This chapter section follows an antibody Fv as its sequence was altered against the N-terminal domain of DjlA, a co-chaperone that works with the bacterial chaperone DnaK. The structures were modelled, and every effect reported here rests on how a structure prediction model scored the interface; nothing was measured in the laboratory. Residues are numbered sequentially along each chain shown, not by an antibody numbering scheme.

Target, DjlA N-terminal domain: MGEEVITLDTRLVMAASLIYMSSIDGTIAQQEWGQLKTVVGGDDDLLEAGLDYVRDTPLDKFLADAPALLNRDQRKCILLNVYDSLLSDGTIEPEEESLFDKFLEKFEFTRESIKNELDALFVKNNTKVIGI

Starting design, VH and VL: VH: QVQLVETGGGLVQPGGSLRLSCEASEITSGRPSETWVRQAPGKGLEWVSLITIVEIISLSDSLKGRFTVSRDNSKNTMNLEMNSLRAGDTAVYYCARLYIKIFSQRYVWGQGTTVTVSS VL: AIQLTQSPSSLSASVGDRVTITCQATHDVSFRLNWYQQKPGKAPKLLIYDANNLQTGVPSRFSGSGFGTTFTFTISSLQPEDIATYFCHQIYRRREIFGPGTKVEIK

Computed backbone of the complex, before any changes:
């Protein structure tokens, strides 16, 4: 055993998905890392493995490999957490929307099929109605 | 440990073209975000382009159409193609790599290559 | 697009003085504001990232603060080796921008 290969599994798919999306801006800021850490239950090792995977794996390969490791409930859970992270950062940009659409396609969802959940995430993240 | 070296600078006439390359000496794997930054003599730093970890390319609005950036993964290099050069493009051109780390980051900068646009 | 301004554009101070530089952004950039030092003839060096995080190996006399549109960079006790130009910098949404720089000299 001389080399270390990062093997994709269900938990790593969640971490990698969040990191791919967060890295689209060119960097991941400290507070974004805090948000990602919360989603993965404080598991710093999982975030580290996710970052290592993302740096070594092209997005297209990840999106080809990941769905087969997930059942439909897991796919939906990951999609919603990815979209929630985009909403918490403010207005979603076209490139982020386009990348999210790639995730939807590869996970075999459409925006219509998940519309109610996306609408709920929008309401959840609209904290300015409370004055925050 | 990791060093970046820019090459391809030189003297060129207005309207001419140059290609700059940024090569890394690093042995470790993992894609960074990569950027070009330029600095005209006696002036501040000006962003030119960015390639993100997910291979999305962005260029400064004022340089779109004249400059393009690409990455050659087989050579671990980033290239900047500069066309229709003007006197205002005279600068030292730096490449930089941002290695994203958990709750941290590491920037590595090259030493720069000089482009002079003069008749 | 986001623009960054800095004040002052230059300053002179004595060794041991506290030095403060301000960066203003035209749009809310949250905490996404970095500070670079550049000495003559050298590449820029990152000092502060994400508003207030000290880069590894950077002396503790350097600090940053701010959120949103207004950011402050401080050298608590200026040293002779701190003669340089200081730039604020931002990467956000695949774009980078630098402030115009603040030149710091010893009196």

In the starting model, both chains sat on a largely helical face of the target. In VH, the Arg31 side chain hydrogen-bonded to the backbone of the target's Val54 and Thr57, while its backbone paired with that of Arg55. Ser33 reached the backbone of Gly26. Ile53, Val54 and Ile56 of VH lay against the target's Tyr20, Ser23 and Ile24, and Leu98, Ile100 and Ile102 covered a patch around Thr27, Trp33, Leu47 and Leu51. VL supplied most of the charge: its Arg32 formed a salt bridge with Glu32, and its Arg93 and Arg94 met an acidic cluster of Asp25, Glu93 and Glu95. VL Asp50 hydrogen-bonded to the backbone of Gln30.

## Round 1: VH Ser33→Thr + Lys101→Arg + Phe103→Tyr

With VH Ser33→Thr + Lys101→Arg + Phe103→Tyr, binding was predicted to come out stronger than for the best design so far, here the starting design. Thr33 kept the hydrogen bond to the backbone of Gly26 and added packing against it. Position 101 gained a backbone hydrogen bond to Trp33, although the new arginine lay close to the like-charged Arg55. Tyr103 settled against Trp33, which Phe103 had only grazed. The fuller contact may explain the gain, but the three swaps cannot be separated. All three were carried forward.

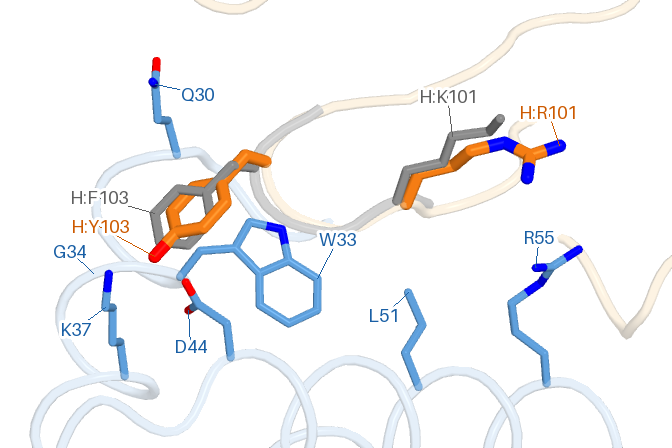
VH Phe103→Tyr and Lys101→Arg near target residues Trp33, Asp44 and Arg55, with the old side chains in gray, the new ones in orange and the target's residues in blue. These views use one predicted model apiece and draw its polar contacts as dashes; the text goes by what most predictions agree on, which may be fewer bonds.

## Round 2: VH Thr52→Leu + Ile53→Ser + Tyr103→Met

In comparison to the best design so far, the binder carrying VH Thr52→Leu + Ile53→Ser + Tyr103→Met showed a large predicted loss of affinity for the target. The model could not place it reliably, so its new contacts cannot be described. Beforehand, Ile53 had packed on Ser23 and Tyr103 on Trp33, while Thr52 made only light contact. Loss of the greasy surface of Ile53 and the aromatic ring of Tyr103 may have contributed, though no single swap can be blamed. The previous design was kept.

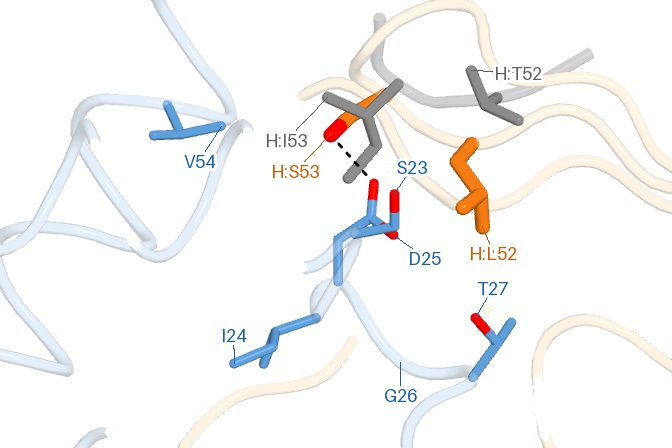
VH Thr52→Leu and Ile53→Ser beside target residues Ser23, Ile24 and Gly26.

## Round 3: VH Arg31→Glu

Judged against the best design so far, VH Arg31→Glu was predicted to confer much diminished binding to the target. Arg31 had hydrogen-bonded through its side chain to the backbone of Val54 and Thr57, and through its backbone to Arg55. Glu31 kept only a glancing contact with Arg55. An acid might have been expected to attract that arginine, but any such benefit apparently did not replace the lost hydrogen bonds. Arg31 was retained.

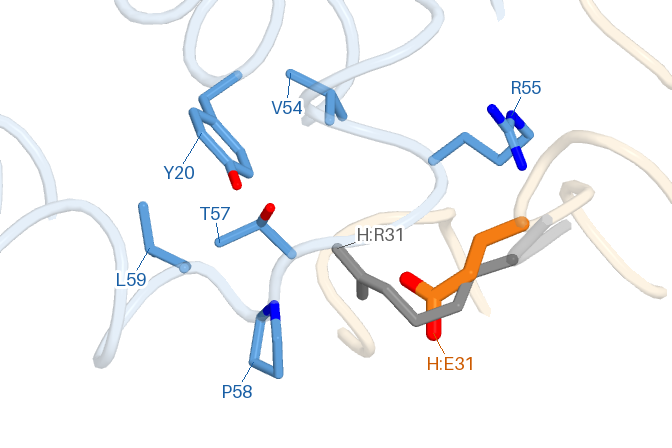
VH Arg31→Glu beside target residues Val54, Arg55 and Thr57.

## Round 4: VH Ile100→Thr + VL Arg32→Thr + VL Arg94→Tyr

With VH Ile100→Thr + VL Arg32→Thr + VL Arg94→Tyr, binding was predicted to come out far weaker than for the best design so far. Ile100 had packed on Thr27 and Ile28; Thr100 touched its surroundings only lightly. Thr32 gave up salt bridges with Glu32 and Asp89. Tyr94 packed on Ile24 and Glu95 and hydrogen-bonded to Glu95, but lost the salt bridges of Arg94 with Asp25 and Glu95. Removing two positive charges from an acidic surface probably hurt, though the share of each swap is unknown. None was adopted.

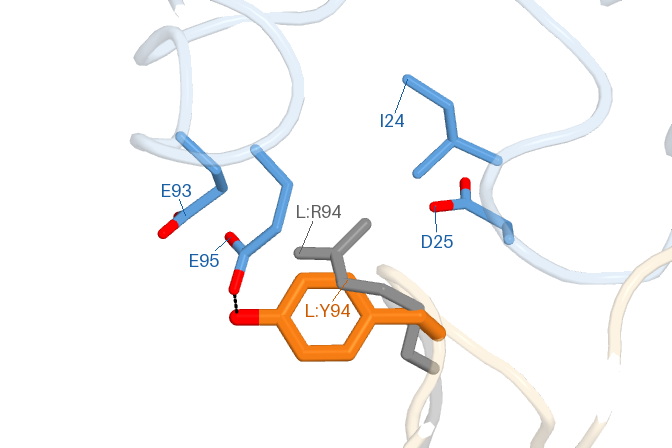
VL Arg94→Tyr beside target residues Ile24, Asp25, Glu93 and Glu95.

## Round 5: VL Arg93→Phe

In comparison to the best design so far, the binder carrying VL Arg93→Phe showed a large predicted loss of affinity for the target. Arg93 had formed a salt bridge with the target's Glu93, packed against it, and hydrogen-bonded to the backbone of Thr91. No dependable placement emerged for the variant, so what Phe93 touched is unknown. Phenylalanine carries no charge to answer the glutamate, which is the likeliest reason for the drop. Arg93 stayed.

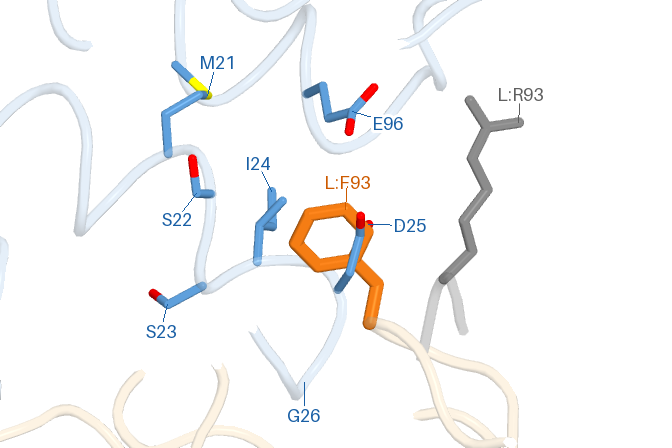
VL Arg93→Phe laid onto the earlier design's pose, near target residues Ile24, Asp25 and Glu96.

## Round 6: VH Ile53→Asn

Judged against the best design so far, VH Ile53→Asn was predicted to confer much diminished binding to the target. The packing of Ile53 on Ser23 gave way to a hydrogen bond between Asn53 and the same serine, and the neighbouring Val54 of VH also came to rest on Ser23. On contacts alone this looks like a fair exchange, so they do not account for the size of the drop. The loss of nonpolar surface is one possible cause. Ile53 was retained.

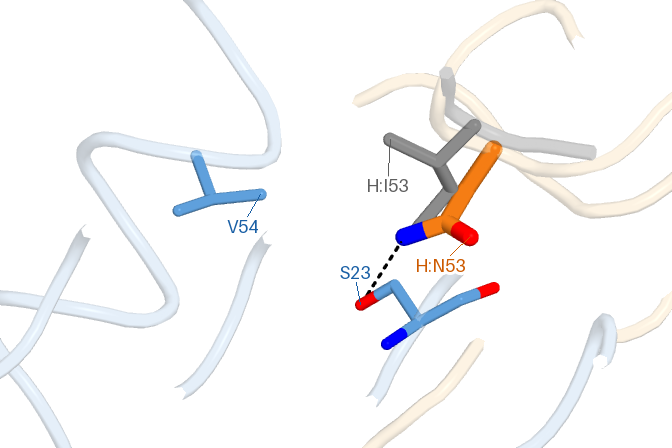
VH Ile53→Asn beside target residue Ser23.

## Round 7: VH Thr52→Leu + Leu98→Ile + VL Arg93→Phe

With VH Thr52→Leu + Leu98→Ile + VL Arg93→Phe, binding was predicted to come out far weaker than for the best design so far. Leu52 now packed on Ile24, but VH Val54 lost its own contact there. Ile98 still covered Thr27, as Leu98 had. Phe93 lay against Glu93 and Glu96 without the salt bridge or the hydrogen bond to Thr91. The missing charge at VL position 93 is a plausible cause, in line with the single swap tested earlier, but the other two changes may have added to it. The best design was unchanged.

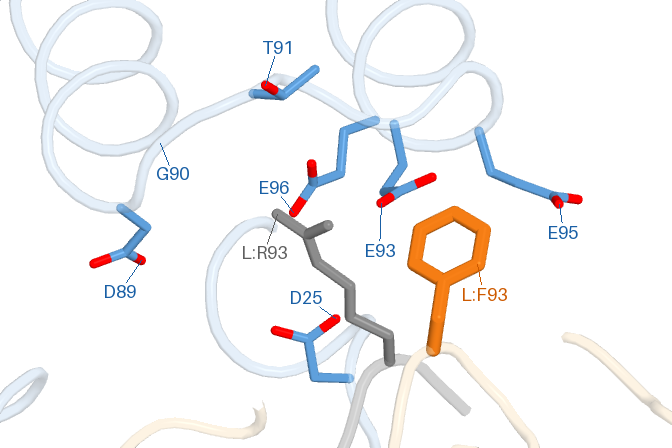
VL Arg93→Phe beside target residues Thr91, Glu93 and Glu96.

## Round 8: VH Ile53→Thr + VL Arg93→Phe + VL Arg94→Ser

In comparison to the best design so far, the binder carrying VH Ile53→Thr + VL Arg93→Phe + VL Arg94→Ser showed a large predicted loss of affinity for the target. Thr53 held no steady contact, where Ile53 had packed on Ser23. Phe93 again sat on Glu93 and Glu96 without a salt bridge. Ser94 preserved the hydrogen bond to the backbone of Ile24 but not the salt bridges with Asp25 and Glu95. Two lost positive charges beside acidic residues offer a likely explanation, with the individual contributions unresolved. All three swaps were dropped.

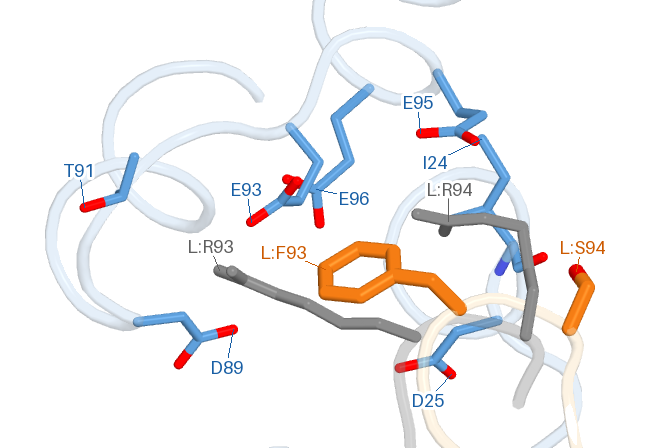
VL Arg93→Phe and Arg94→Ser beside target residues Asp25, Glu93, Glu95 and Glu96.

## Round 9: VH Arg31→Ser

Judged against the best design so far, VH Arg31→Ser was predicted to confer diminished binding to the target. Ser31 maintained the backbone pairing with Arg55, but the side-chain hydrogen bonds to the backbone of Val54 and Thr57 disappeared. In VL, Arg32 lost its salt bridge with Asp89, and Arg94 its hydrogen bond to Ile24. Serine is probably too short to replace the reach of arginine here. Arg31 remained in place.

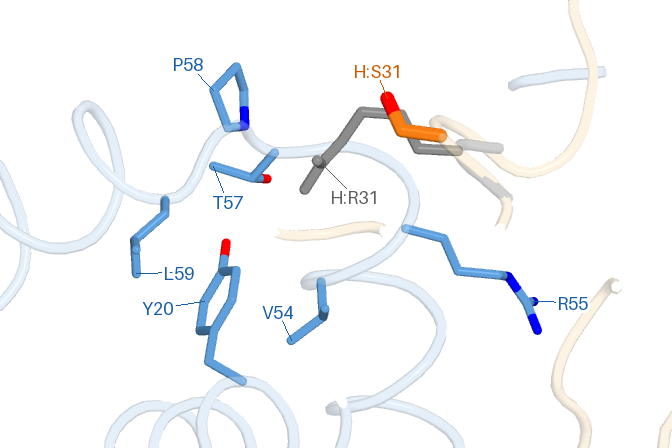
VH Arg31→Ser beside target residues Val54, Arg55 and Thr57.

## Round 10: VH Thr33→Val + Thr52→Ser + VL Arg94→Thr

With VH Thr33→Val + Thr52→Ser + VL Arg94→Thr, binding was predicted to come out far weaker than for the best design so far. Val33 still packed on Gly26 but no longer hydrogen-bonded to its backbone. Ser52 touched the target as lightly as Thr52 had. Thr94 kept packing on Asp25 and lost every salt bridge and hydrogen bond of Arg94. The loss of polar and charged contacts probably mattered, but the swaps were not tested apart. None was carried forward.

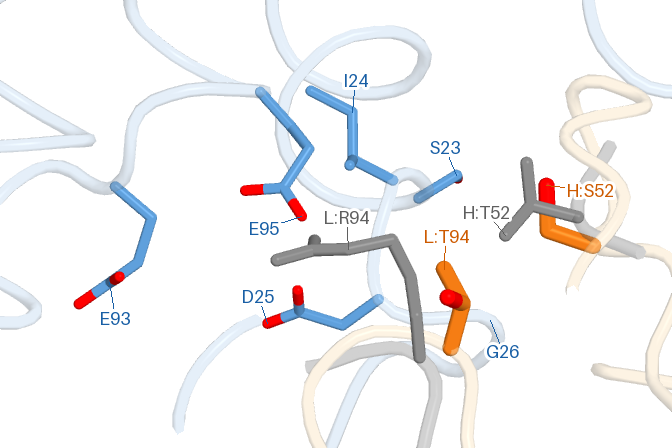
VL Arg94→Thr and VH Thr52→Ser near target residues Ile24, Asp25, Gly26 and Glu95.

## Round 11: VH Thr52→Tyr

In comparison to the best design so far, the binder carrying VH Thr52→Tyr showed a large predicted loss of affinity for the target. Thr52 had only brushed Ser23, Ile24 and Gly26. With tyrosine there, the model gave no trustworthy arrangement from which to read contacts. Tyrosine is much larger than threonine, and its bulk may not have fitted at this spot. Thr52 was kept.

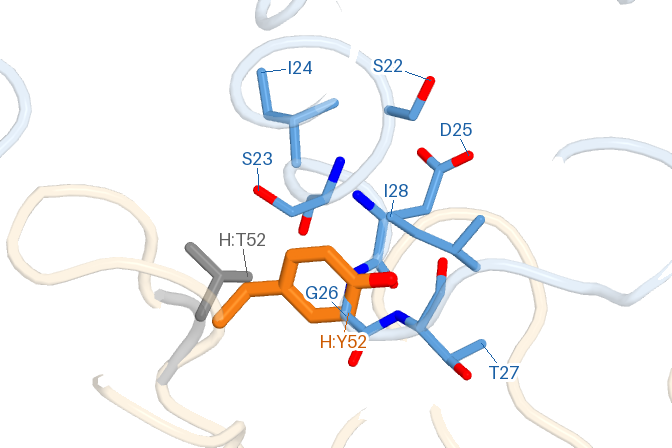
VH Thr52→Tyr laid onto the earlier design's pose, near target residues Ser23, Ile24 and Gly26.

## Round 12: VL Asp50→Ser

Judged against the best design so far, VL Asp50→Ser was predicted to confer diminished binding to the target. Asp50 had packed on Ala29 and hydrogen-bonded to the backbone of Gln30; Ser50 made only faint contact with Gln30. Some VH contacts went too, including the backbone hydrogen bond from Arg101 to Trp33. The shorter serine probably could not sustain the aspartate's contacts. Asp50 was retained.

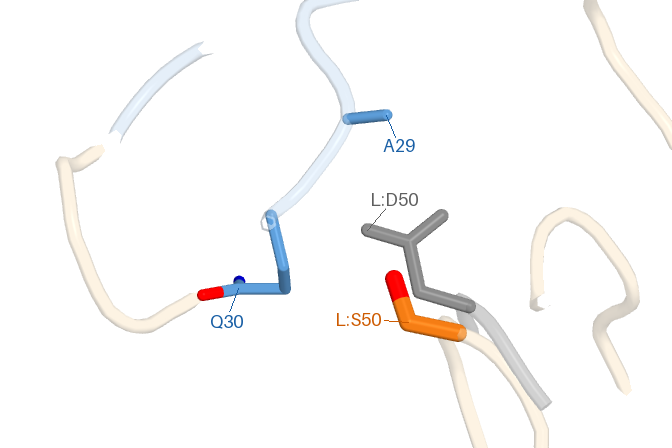
VL Asp50→Ser beside target residues Ala29 and Gln30.

## Round 13: VH Pro32→His

With VH Pro32→His, binding was predicted to come out stronger than for the best design so far. Pro32 had made no lasting contact, whereas His32 packed on Arg55. Next to it, VH Arg31 exchanged its hydrogen bond to the backbone of Thr57 for one to that of Arg55, and also packed on Pro58. The histidine ring probably helped by covering target surface that the proline had left open. His32 was carried forward.

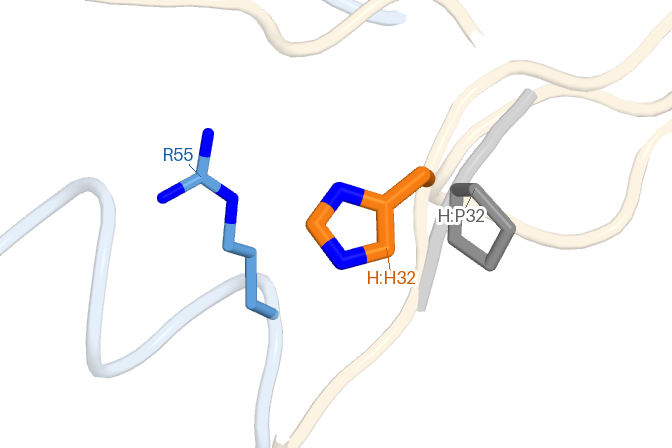
VH Pro32→His beside target residue Arg55.

## Round 14: VH Tyr99→Ile

In comparison to the best design so far, the binder carrying VH Tyr99→Ile showed essentially no predicted change in affinity for the target. Tyr99 had only skimmed Arg55, and Ile99 made no stable contact at all. With so little contact at stake, the small effect is unsurprising. Tyr99 stayed in the design.

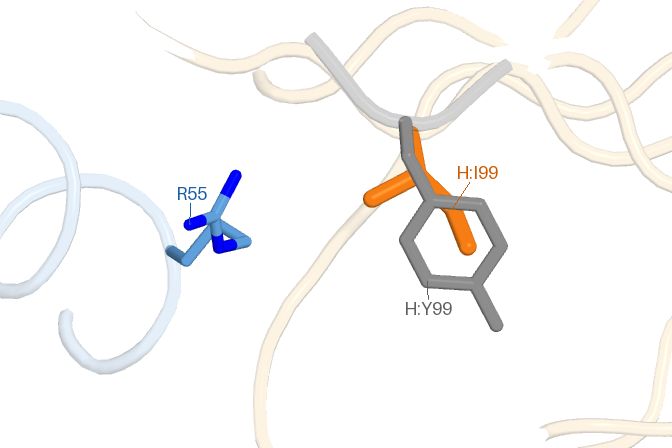
VH Tyr99→Ile beside target residue Arg55.

## Round 15: VH Ile102→Pro + Gln105→Asn + VL Arg32→Asn

Judged against the best design so far, VH Ile102→Pro + Gln105→Asn + VL Arg32→Asn was predicted to confer about the same binding to the target. Pro102 kept packing on Trp33 and Glu48 but left Leu47. Asn105 lost the hydrogen bond of Gln105 to Thr27, and Asn32 the salt bridges of Arg32 with Asp25, Glu32 and Asp89. Meanwhile VH Tyr103 gained a hydrogen bond to the backbone of Trp33. That may have offset part of the loss, but the contacts do not fully explain the balance. The swaps were not adopted.

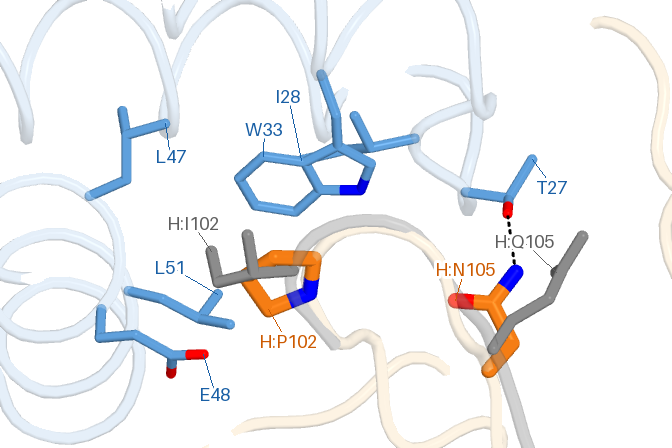
VH Ile102→Pro and Gln105→Asn near target residues Thr27, Trp33, Leu47 and Glu48.

## Round 16: VH Thr52→Asn + Arg101→Gly + VL Phe31→Glu

With VH Thr52→Asn + Arg101→Gly + VL Phe31→Glu, binding was predicted to come out stronger than for the best design so far. Asn52 hydrogen-bonded to the backbone of Ile24, where Thr52 had packed on Gly26. Gly101 preserved the backbone hydrogen bond to Trp33 without the arginine side chain. Glu31 packed on Ala29 and Gln31 and hydrogen-bonded to the backbone of Gln31. Other contacts were lost, among them the packing of VH Tyr103 on Trp33. The new polar contacts may account for the gain, but the swaps were not separated. All three were adopted.

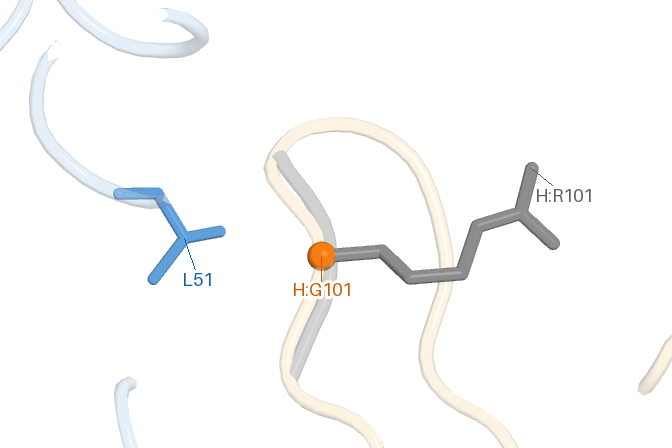
VH Arg101→Gly beside target residue Leu51.

## The resulting design and what the target favours

The best design overall was the one from this last round. It combined Pro32→His, Ser33→Thr, Thr52→Asn, Lys101→Gly and Phe103→Tyr in VH with Phe31→Glu in VL, and was predicted to bind far more strongly than the starting design.

Final design, VH and VL: VH: QVQLVETGGGLVQPGGSLRLSCEASEITSGRHTETWVRQAPGKGLEWVSLINIVEIISLSDSLKGRFTVSRDNSKNTMNLEMNSLRAGDTAVYYCARLYIGIYSQRYVWGQGTTVTVSS VL: AIQLTQSPSSLSASVGDRVTITCQATHDVSERLNWYQQKPGKAPKLLIYDANNLQTGVPSRFSGSGFGTTFTFTISSLQPEDIATYFCHQIYRRREIFGPGTKVEIK

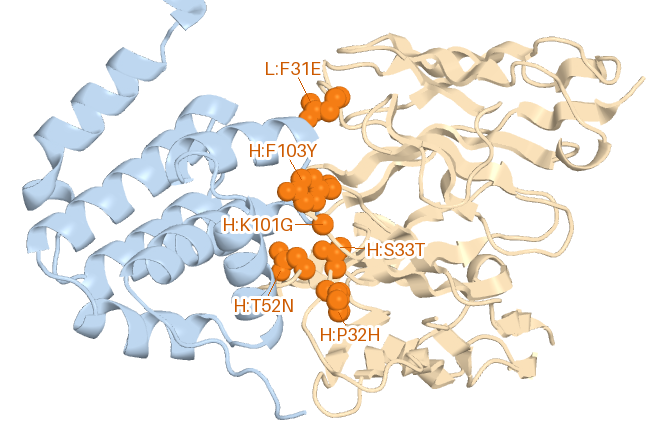
The whole final complex, with the target in pale blue, the binder in pale orange and the side chains that differ from the start as orange spheres.

The predictions favoured a long, hydrogen-bonding arginine at VH position 31, facing the target's stretch from Val54 to Pro58; both glutamate and serine did worse. Beside it, a histidine at position 32 that covers Arg55 was preferred to proline. VH position 53 called for isoleucine against Ser23: asparagine alone was far worse, and serine and threonine appeared only in combinations that failed to improve binding. Position 52 should not carry a tyrosine. Asparagine there looked promising, though it was tested only alongside other swaps.

In VL, Arg93 should be kept opposite the target's Glu93, since phenylalanine was strongly disfavoured even on its own. Arg94, facing Asp25 and Glu95, probably deserves the same care, but its replacements were never tested alone. Asp50 was better than serine beside Ala29 and Gln30. The case for Arg32 is weaker, as asparagine was tolerated there in one combination.

The nonpolar VH residues Leu98, Ile100 and Ile102 line the patch around Thr27 and Trp33, but no swap isolated their value. The gains with Thr33, Tyr103, Gly101 and VL Glu31 likewise came only in groups. VH position 99 seemed open to change. Overall, the predictions favour positive charge from VL towards the acidic cluster, arginine and a ring near Arg55, and nonpolar packing on Ser23; they advise against removing those arginines or placing bulk at VH position 52.